How do you cover a protein surface where greasy side chains sit right beside charged ones? That is the problem posed by this site on the flagellar protein FliL from Alteromonadaceae. Its helices mix leucine and alanine with arginine and acidic residues, and the neighboring strands mix hydrophobic side chains with hydroxyl and amide groups. A binder has to bury the nonpolar parts while leaving the polar ones with either water or a partner.

Here is the target: MLSKKWRWIGLICLMMSGQNAMGAYAYYGLEPDIVTNYLSESSKNLGYVRVTVELMLEDANHLETAEHHAPLLRATTIDIFGRQPEEKVKSLTGREEIRQDVLRTLRELMQQETGSPLVKDVIFTKYLYQG

And here is our starting design, a helical minibinder of 84 residues: DDEDEEEEREEMIKAMLEILFYLMEVFLEVSGDKGLSKKTRKRMVKKLIRRMINLIDFIMENPDNEEIKEEFEDFKRYLEKLLQ

Predicted structure:
């Protein structure tokens, strides 16, 4: 139970190594992995997805701001996945549509809350579903 | 096969609990985030609560024992009060 949170420290160290490249964007991992249900056509089975989400930030100096708003960024991603139909979650085309929706929504929200969209891109580095 | 059905049920219950704990952690983090506008915080908290309630309703449709059902019913009532 308690050990889940210790793995996240290692991911933070990886993101710091990407900050110094000329012209490179900073990356921020949304920890812990997103685990949430999606809309299943069968009422007998719970459909759920486990997703590792990395955010590409437009500038390394946005890293602190993204970290500060991580709870909102994570909650928003959960909400989007939870509204998706099963067939969309399970298809490659649907997965890309979800990724674009997440990107658009996070950018809009950060623009509203901070005055900058902050997020240049959203990357799913792990995407597992069951149900 | 009875072994396959029991294993599937155990995995489903484990997944439901994992999702509920995860949602609870996120709910607490957003609720305590003073850096969010009050409007955004309230909106997202309500969305998270509704999602937890929906998950509990799904769990209660397929309970195998009465003790688990009662605990989920109590938790649901608590969450419903928070929406008021």
């Amino acid at each position: 139970m308690l050990s889940k949170k210790w793995r996240w420290i290692g991911l933070i160290c990886l993101m710091m190594s990407g900050q110094n490249a000329m012209g490179a964007y900073a990356y921020y991992g949304l920890e812990p992995d997103i685990v949430t249900n999606y809309l299943s056509e069968s009422s007998k089975n719970l459909g759920y997805v486990r997703v590792t989400v990395e955010l590409m930030l437009e500038d390394a100096n946005h890293l602190e701001t993204a970290e500060h708003h991580a709870p909102l960024l994570r909650a928003t991603t959960i909400d989007i996945f939870g509204r998706q139909p099963e067939e969309k979650v399970k298809s490659l085309t649907g997965r890309e549509e979800i990724r674009q929706d997440v990107l658009r929504t996070l950018r809009e929200l950060m623009q509203q809350e901070t005055g900058s969209p902050l997020v240049k891109d959203v990357i799913f580095t792990k995407y597992l579903y069951q149900g | 096969d009875d072994e396959d059905e029991e294993e599937e049920r155990e995995e489903m219950i484990k997944a439901m609990l994992e999702i509920l704990f995860y949602l609870m952690e996120v709910f607490l983090e957003v609720s305590g985030d003073k850096g969010l506008s009050k409007k955004t915080r309230k909106r997202m908290v309500k969305k998270l609560i509704r999602r937890m309630i929906n998950l509990i309703d799904f769990i209660m449709e397929n309970p195998d024992n009465e003790e688990i059902k009662e605990e989920f019913e109590d938790f649901k009532r608590y969450l419903e009060k928070l929406l008021q």

Every structure and outcome we discuss is predicted, and none has been measured. Each variant is made from the best design so far, which I call the reference, and is compared with it. Changes are always in the binder, which meets FliL with its first two helices and the loop between them.

We begin with T40R. Thr40, early in the second helix, rests against the target's Leu72 and hydrogen bonds to its Gln112 and Glu113. The variant comes out behind in the prediction. Arginine forms a salt bridge with Glu113 and reaches the target's Leu109, but the binder's Ser37 loses its hydrogen bonds to Glu113. The long side chain probably disturbs a close polar fit that threonine allows.

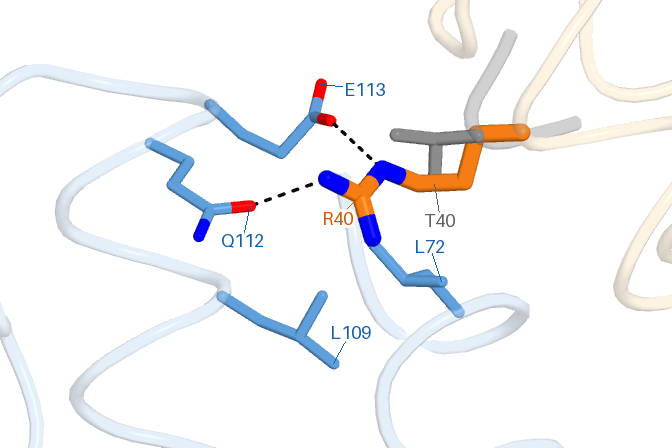
T40R, with the old side chain in gray, the new one in orange, and target residues Leu72, Leu109, Gln112 and Glu113 in blue. Each close-up shows one of several predicted models, with close polar atoms joined by dashes; the text follows the consensus of the predictions, so the two can differ.

Further along that helix comes R51Q. Arg51 hydrogen bonds to the target's Asn37, pairs with its Asp79 and touches its Gly82. This change is expected to help, and the variant becomes the reference. Glutamine gives up those contacts for a hydrogen bond to the target's Thr36, while the binder's Tyr22 picks up Val35 on the same strand. Engaging this stretch of strand may be worth more than the salt bridge.

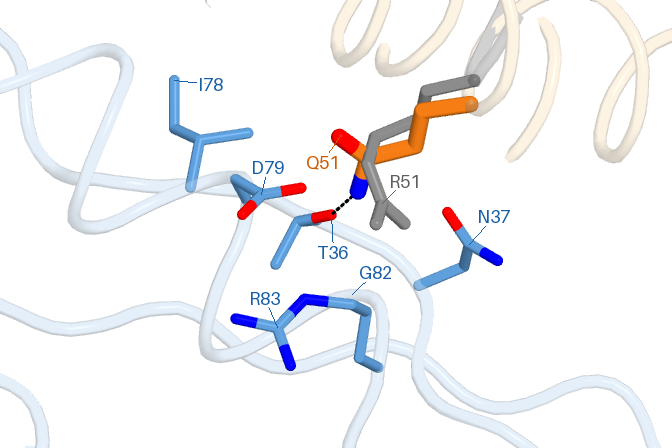
R51Q beside target residues Thr36, Asn37, Asp79 and Gly82.

Now we apply T40R to the new reference, where Thr40 still touches the target's Leu72 and bonds to its Glu113. The variant underperforms badly in silico. The binder can no longer be placed reliably, so we have no new contacts to read, though the result again suggests too little room for arginine.

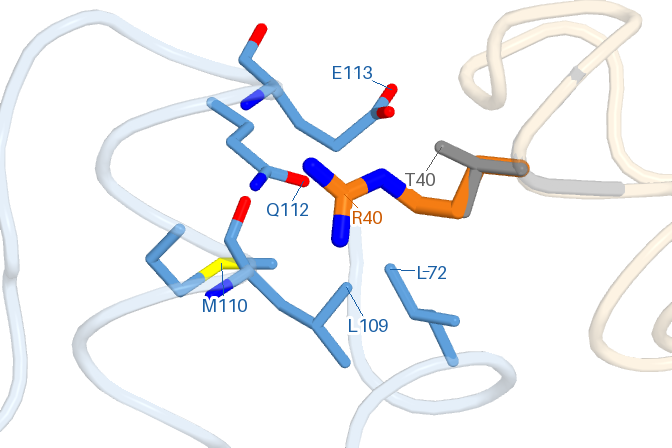
T40R laid onto the earlier design's pose, with target residues Leu72, Gln112 and Glu113.

Next are A15I and V30L, both in the first helix. Ala15 lies against the target's Tyr48, and Val30 against its Pro71. The prediction is about level, so the reference stays. Both larger residues keep their partners and Leu30 adds the target's Leu72, but the binder's Met16 loses Tyr48. Perhaps gains and losses cancel.

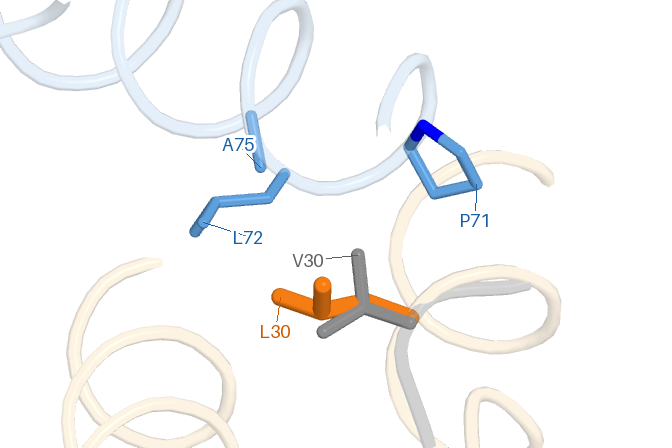
V30L with target residues Pro71, Leu72 and Ala75.

What about I19V with V30F? Ile19, in the first helix, spans the target's Val35, Thr36 and Tyr48, and Val30 meets its Pro71. This pair comes out far behind in the prediction, with no dependable arrangement of the complex. Valine may underfill one spot, or phenylalanine may overfill the other, and we cannot separate the two.

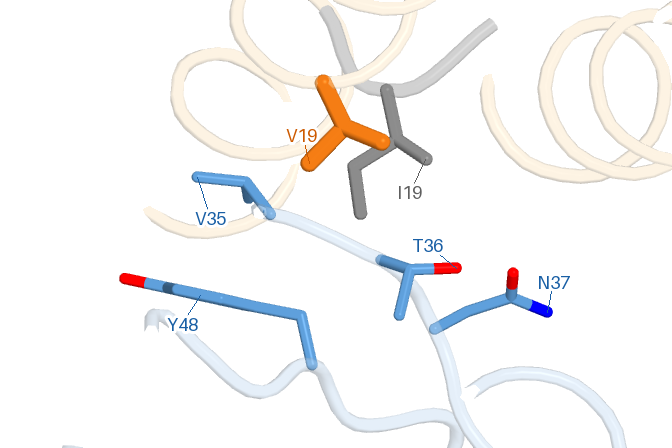
I19V with target residues Val35, Thr36, Asn37 and Tyr48.

E29W and F58W put a tryptophan on each helix. Glu29 touches the target's Pro71 and forms a salt bridge with its Arg74, while Phe58 leans on its Leu46. Together the changes are expected to hurt. The tryptophans keep the same neighbors, but the salt bridge is gone, so the added bulk seems to buy little.

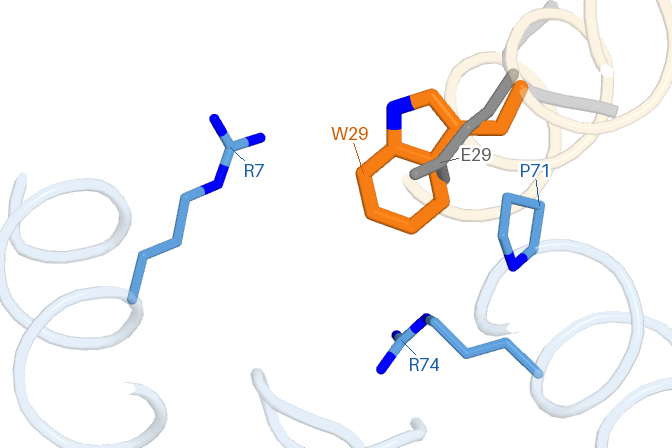
E29W with target residues Pro71 and Arg74.

Now consider Y22N with G35E. Tyr22, in the first helix, covers the target's Ile34, Val35 and Ile78 and bonds to the backbone of its Asp33. Gly35, in the loop, only grazes the target's His68, His69 and Glu113. The variant outperforms the reference in silico, and we carry both changes forward. Asn22 merely brushes Val35, but Glu35 hydrogen bonds to His68, and the binder's Glu18 gains a salt bridge to the target's Arg50. These gains may outweigh the lost ring, although neither change can be credited alone.

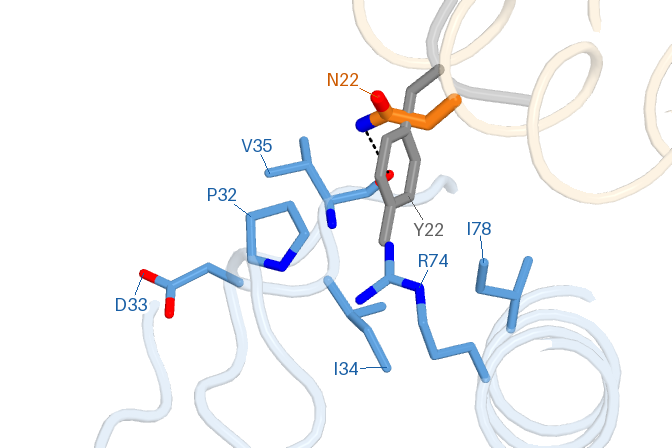
Y22N with target residues Asp33, Ile34, Val35 and Ile78.

A15M and I19D come next. Ala15 touches the target's Tyr48, and Ile19 contacts that ring along with the target's Val35, Thr36 and Asn37. The prediction puts this variant far behind. Met15 keeps Tyr48, but Asp19 hardly reaches the strand, and the binder's Gln51 loses its bond to Thr36. I suspect the aspartate, since a carboxylate is costly to bury, but it is not tested alone.

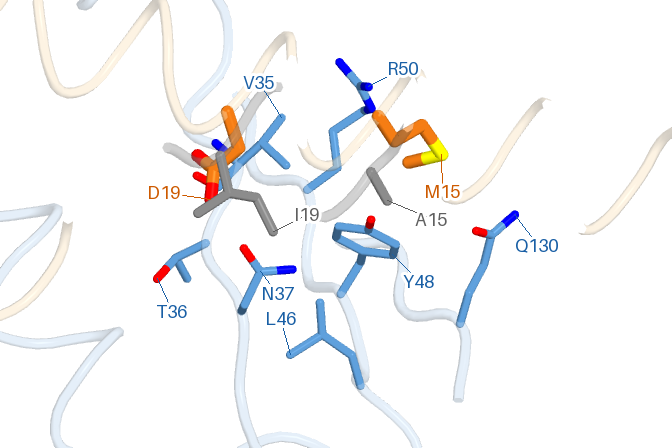
I19D and A15M with target residues Val35, Thr36, Asn37 and Tyr48.

Take V26F, in the first helix, where valine sits against the target's Ala75 and Ile78. The change is expected to hurt a great deal, and no trustworthy binding geometry emerges. The two proteins' helices probably approach too closely here to admit a phenyl ring.

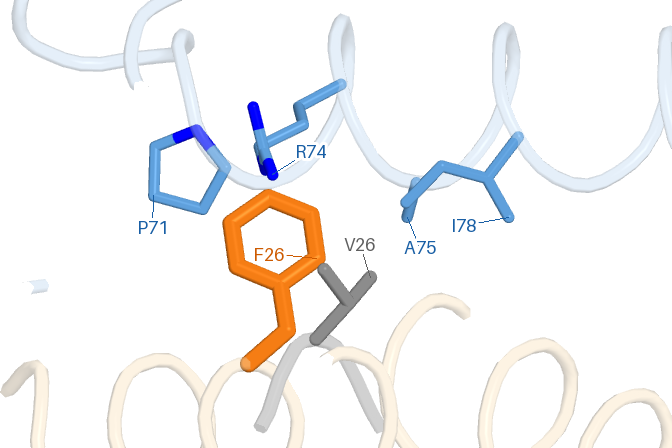
V26F with target residues Pro71, Arg74, Ala75 and Ile78.

M12E and L48D place an acid on each helix. Met12 touches the target's Leu46, and Leu48 its Ala75. In silico, the variant underperforms. Glu12 stays against Leu46 and bonds to its backbone, whereas Asp48 has no lasting partner and the binder's Met44 slips off the target's Leu72. Lost hydrophobic contact along the target helix is a plausible cause.

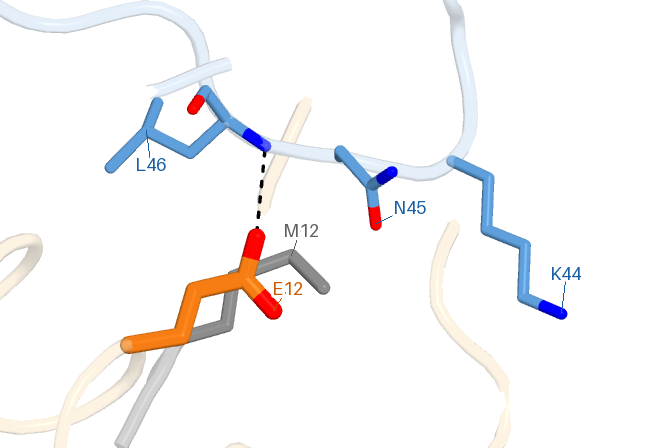
M12E with target residues Lys44, Asn45 and Leu46.

Then we have V26T with Q51R. Val26 contacts the target's Ala75 and Ile78, and Gln51 now bonds to both its Thr36 and its Asn37. The computed result is roughly a tie, and we keep the reference. Threonine, shaped much like valine, retains the packing and adds a hydrogen bond to the target's Arg74. Arginine here bonds to both Thr36 and Asn37. Each may preserve what matters, or their effects may offset.

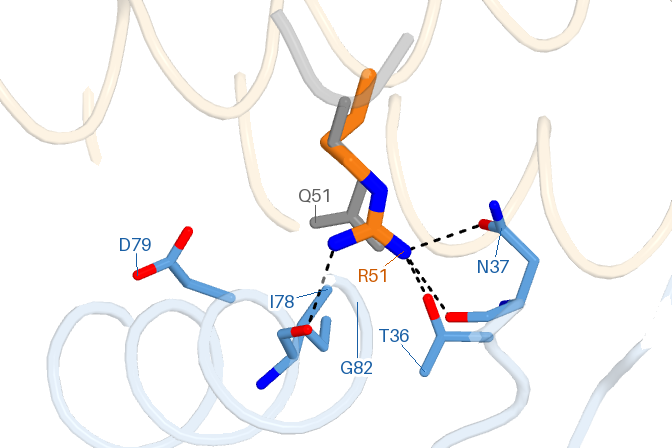
Q51R with target residues Thr36, Asn37 and Ile78.

N22T alters an asparagine that only skims the target's Val35. It comes out behind in the prediction. Threonine makes glancing contact with the target's Arg74 and Ile78, and the binder's Ile19 loses the target's Tyr48. Such faint contacts at position 22 do not explain the result, so the effect may be indirect.

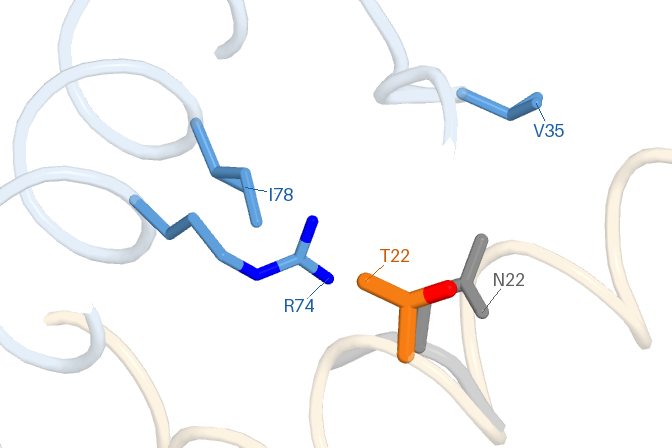
N22T with target residues Val35, Arg74 and Ile78.

E8R in the first helix and N54L in the second replace residues that have no consistent contact with FliL. This variant comes out ahead in the prediction and becomes the reference. Arg8 remains unengaged, but Leu54 settles against the target's Leu46. The binder's Met12 shifts from Leu46 to the target's Tyr48, its Met16 gains the target's Asn37 and Tyr48, and its Glu18 loses the salt bridge. A broader hydrophobic patch is the likely benefit, though Arg8 could contribute through charge or helix stability.

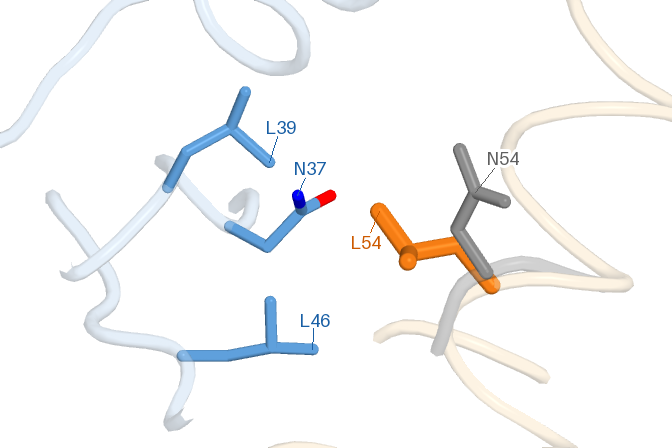
N54L with target residues Asn37, Leu39 and Leu46.

With Q51V we return to the glutamine that bonds to the target's Thr36 and Asn37. The variant underperforms by a wide margin in silico. Valine scarcely reaches Asn37, and the binder's Met16 and Ile19 lose some of their strand contacts. Because this is a single change, it argues that the position needs a side chain with reach and hydrogen bonding ability.

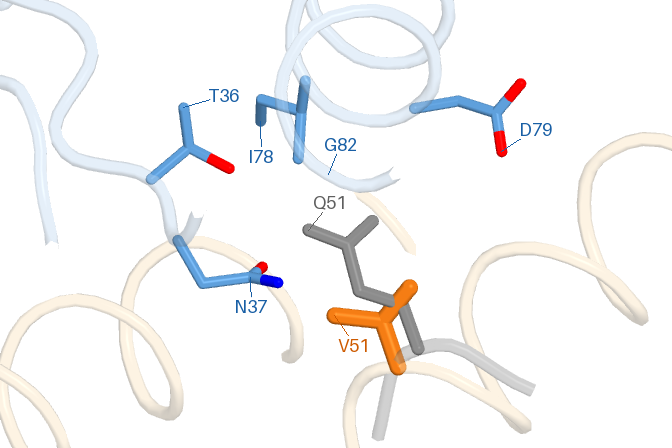
Q51V with target residues Thr36, Asn37, Ile78 and Asp79.

Next, V26D is paired with E29G. In this reference, Val26 touches the target's Ala75 and Glu29 its Pro71. The combination is expected to hurt. Asp26 trades Ala75 for a salt bridge with the target's Arg74, Gly29 nearly loses Pro71, and the binder's Met16 and Ile19 come off the target's Tyr48. Apparently the new ion pair does not repay the lost packing.

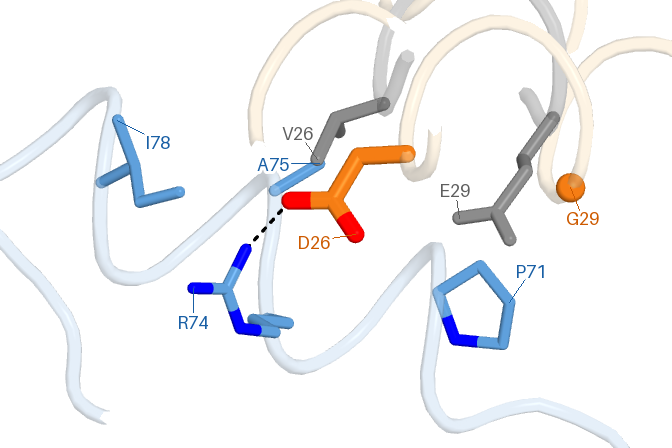
V26D and E29G with target residues Pro71, Arg74, Ala75 and Ile78.

Another variant combines V26D with F58Y. Val26 again starts against the target's Ala75, and Phe58 lies on its Asn45 and Leu46. This one falls far behind in the prediction. Asp26 pairs with the target's Arg74, Tyr58 contacts its Asn37 and Leu46, and the binder's Ile19 again loses the target's Tyr48. The aspartate may be shifting the helix, with the tyrosine's share uncertain.

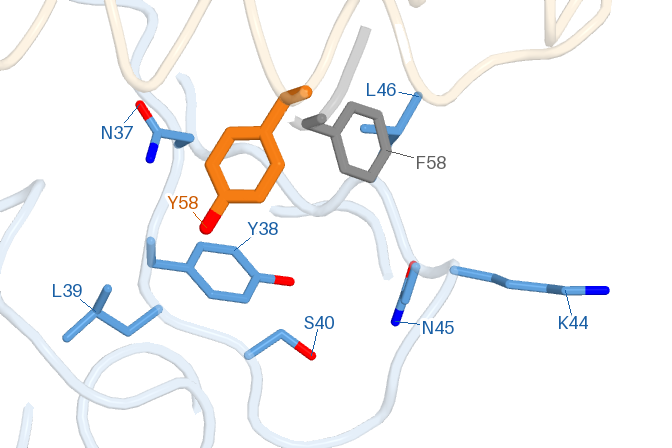
F58Y with target residues Asn37, Asn45 and Leu46.

Now Q51R comes with N65D. Gln51 bonds to the target's Thr36 and Asn37, while Asn65 sits in a loop with no regular partner on FliL. The variant underperforms in silico. Asp65 stays out of contact, and arginine this time leaves the strand to bond with the backbone of the target's Gly82. That fits the idea that the strand bonds matter, although N65D may play a part.

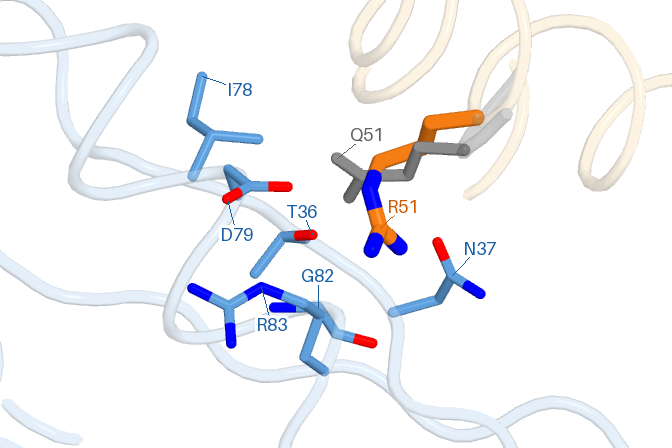
Q51R with target residues Thr36, Asn37, Gly82 and Arg83.

E29G and S31A lie near the end of the first helix, where Glu29 touches the target's Pro71 and Ser31 has no stable contact. The prediction places the pair behind the reference. Glycine keeps only a trace of the Pro71 contact, Ala31 adds none, and the binder's Leu54 loses the target's Leu46. Glycine may both remove useful surface and loosen the helix, but its effect is not isolated.

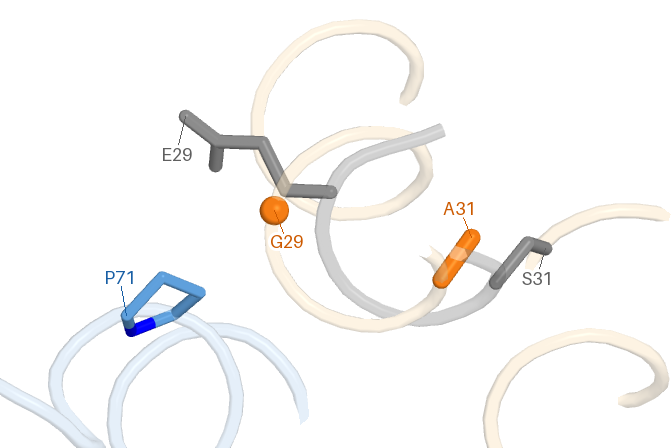
E29G and S31A with target residue Pro71.

And V26D by itself, replacing the valine that meets the target's Ala75? It is expected to hurt severely, and the binder finds no convincing placement. Here the aspartate alone is responsible, presumably because it brings charge into a snug, nonpolar contact.

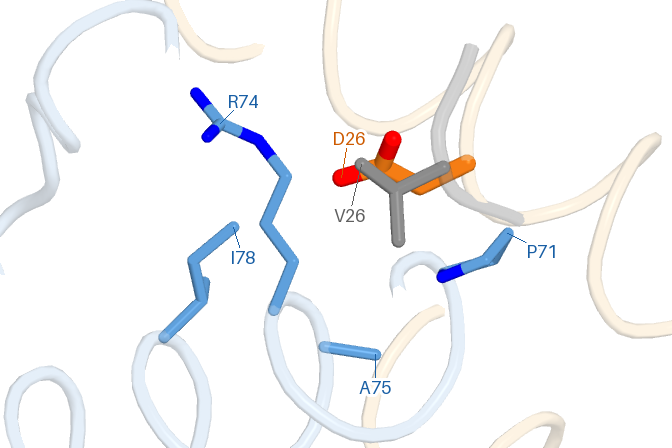
V26D laid onto the earlier design's pose, with target residues Pro71, Arg74, Ala75 and Ile78.

The best design overall therefore carries E8R, Y22N, G35E, R51Q and N54L. It comes out far ahead of the start in the prediction, and its interface is modelled with confidence.

Its sequence is: DDEDEEERREEMIKAMLEILFNLMEVFLEVSGDKELSKKTRKRMVKKLIRQMILLIDFIMENPDNEEIKEEFEDFKRYLEKLLQ

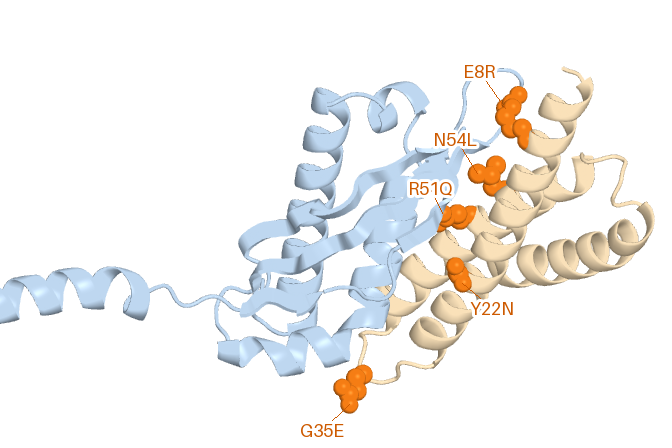
The final complex, with the target in pale blue, the binder in pale orange, and side chains that differ from the start as orange spheres.

So what does FliL want from a binder? Over the target's strands, the predictions favor hydrophobic cover. The binder's Met12, Ala15, Met16 and Ile19 gather around the target's Tyr48, and its Leu54 and Phe58 meet the target's Leu46. Beside that patch, they favor glutamine at binder position 51, bonding to the target's Thr36 and Asn37. Arginine is less dependable there, and valine is expected to cost a lot.

Along the target's helix, from Pro71 to Thr76, the favored design rests on the binder's Val26, Glu29, Val30, Met44 and Leu48, with its Lys47 pairing with the target's Asp79 just beyond. Binder position 26 does best compact and uncharged. Around the loop, the predictions favor keeping the binder's small Ser37 and Thr40 bonded to the target's Glu113. They also favor the binder's Asn22 and Glu35 as a pair, the latter reaching the target's His68.

In the binder, they argue against arginine at 40, phenylalanine or aspartate at 26, and threonine at 22. Less directly, since those changes come in pairs, they discourage acids at 19 and 48 and glycine at 29. Across this site, a new salt bridge is not predicted to pay when it costs close packing or well-placed hydrogen bonds.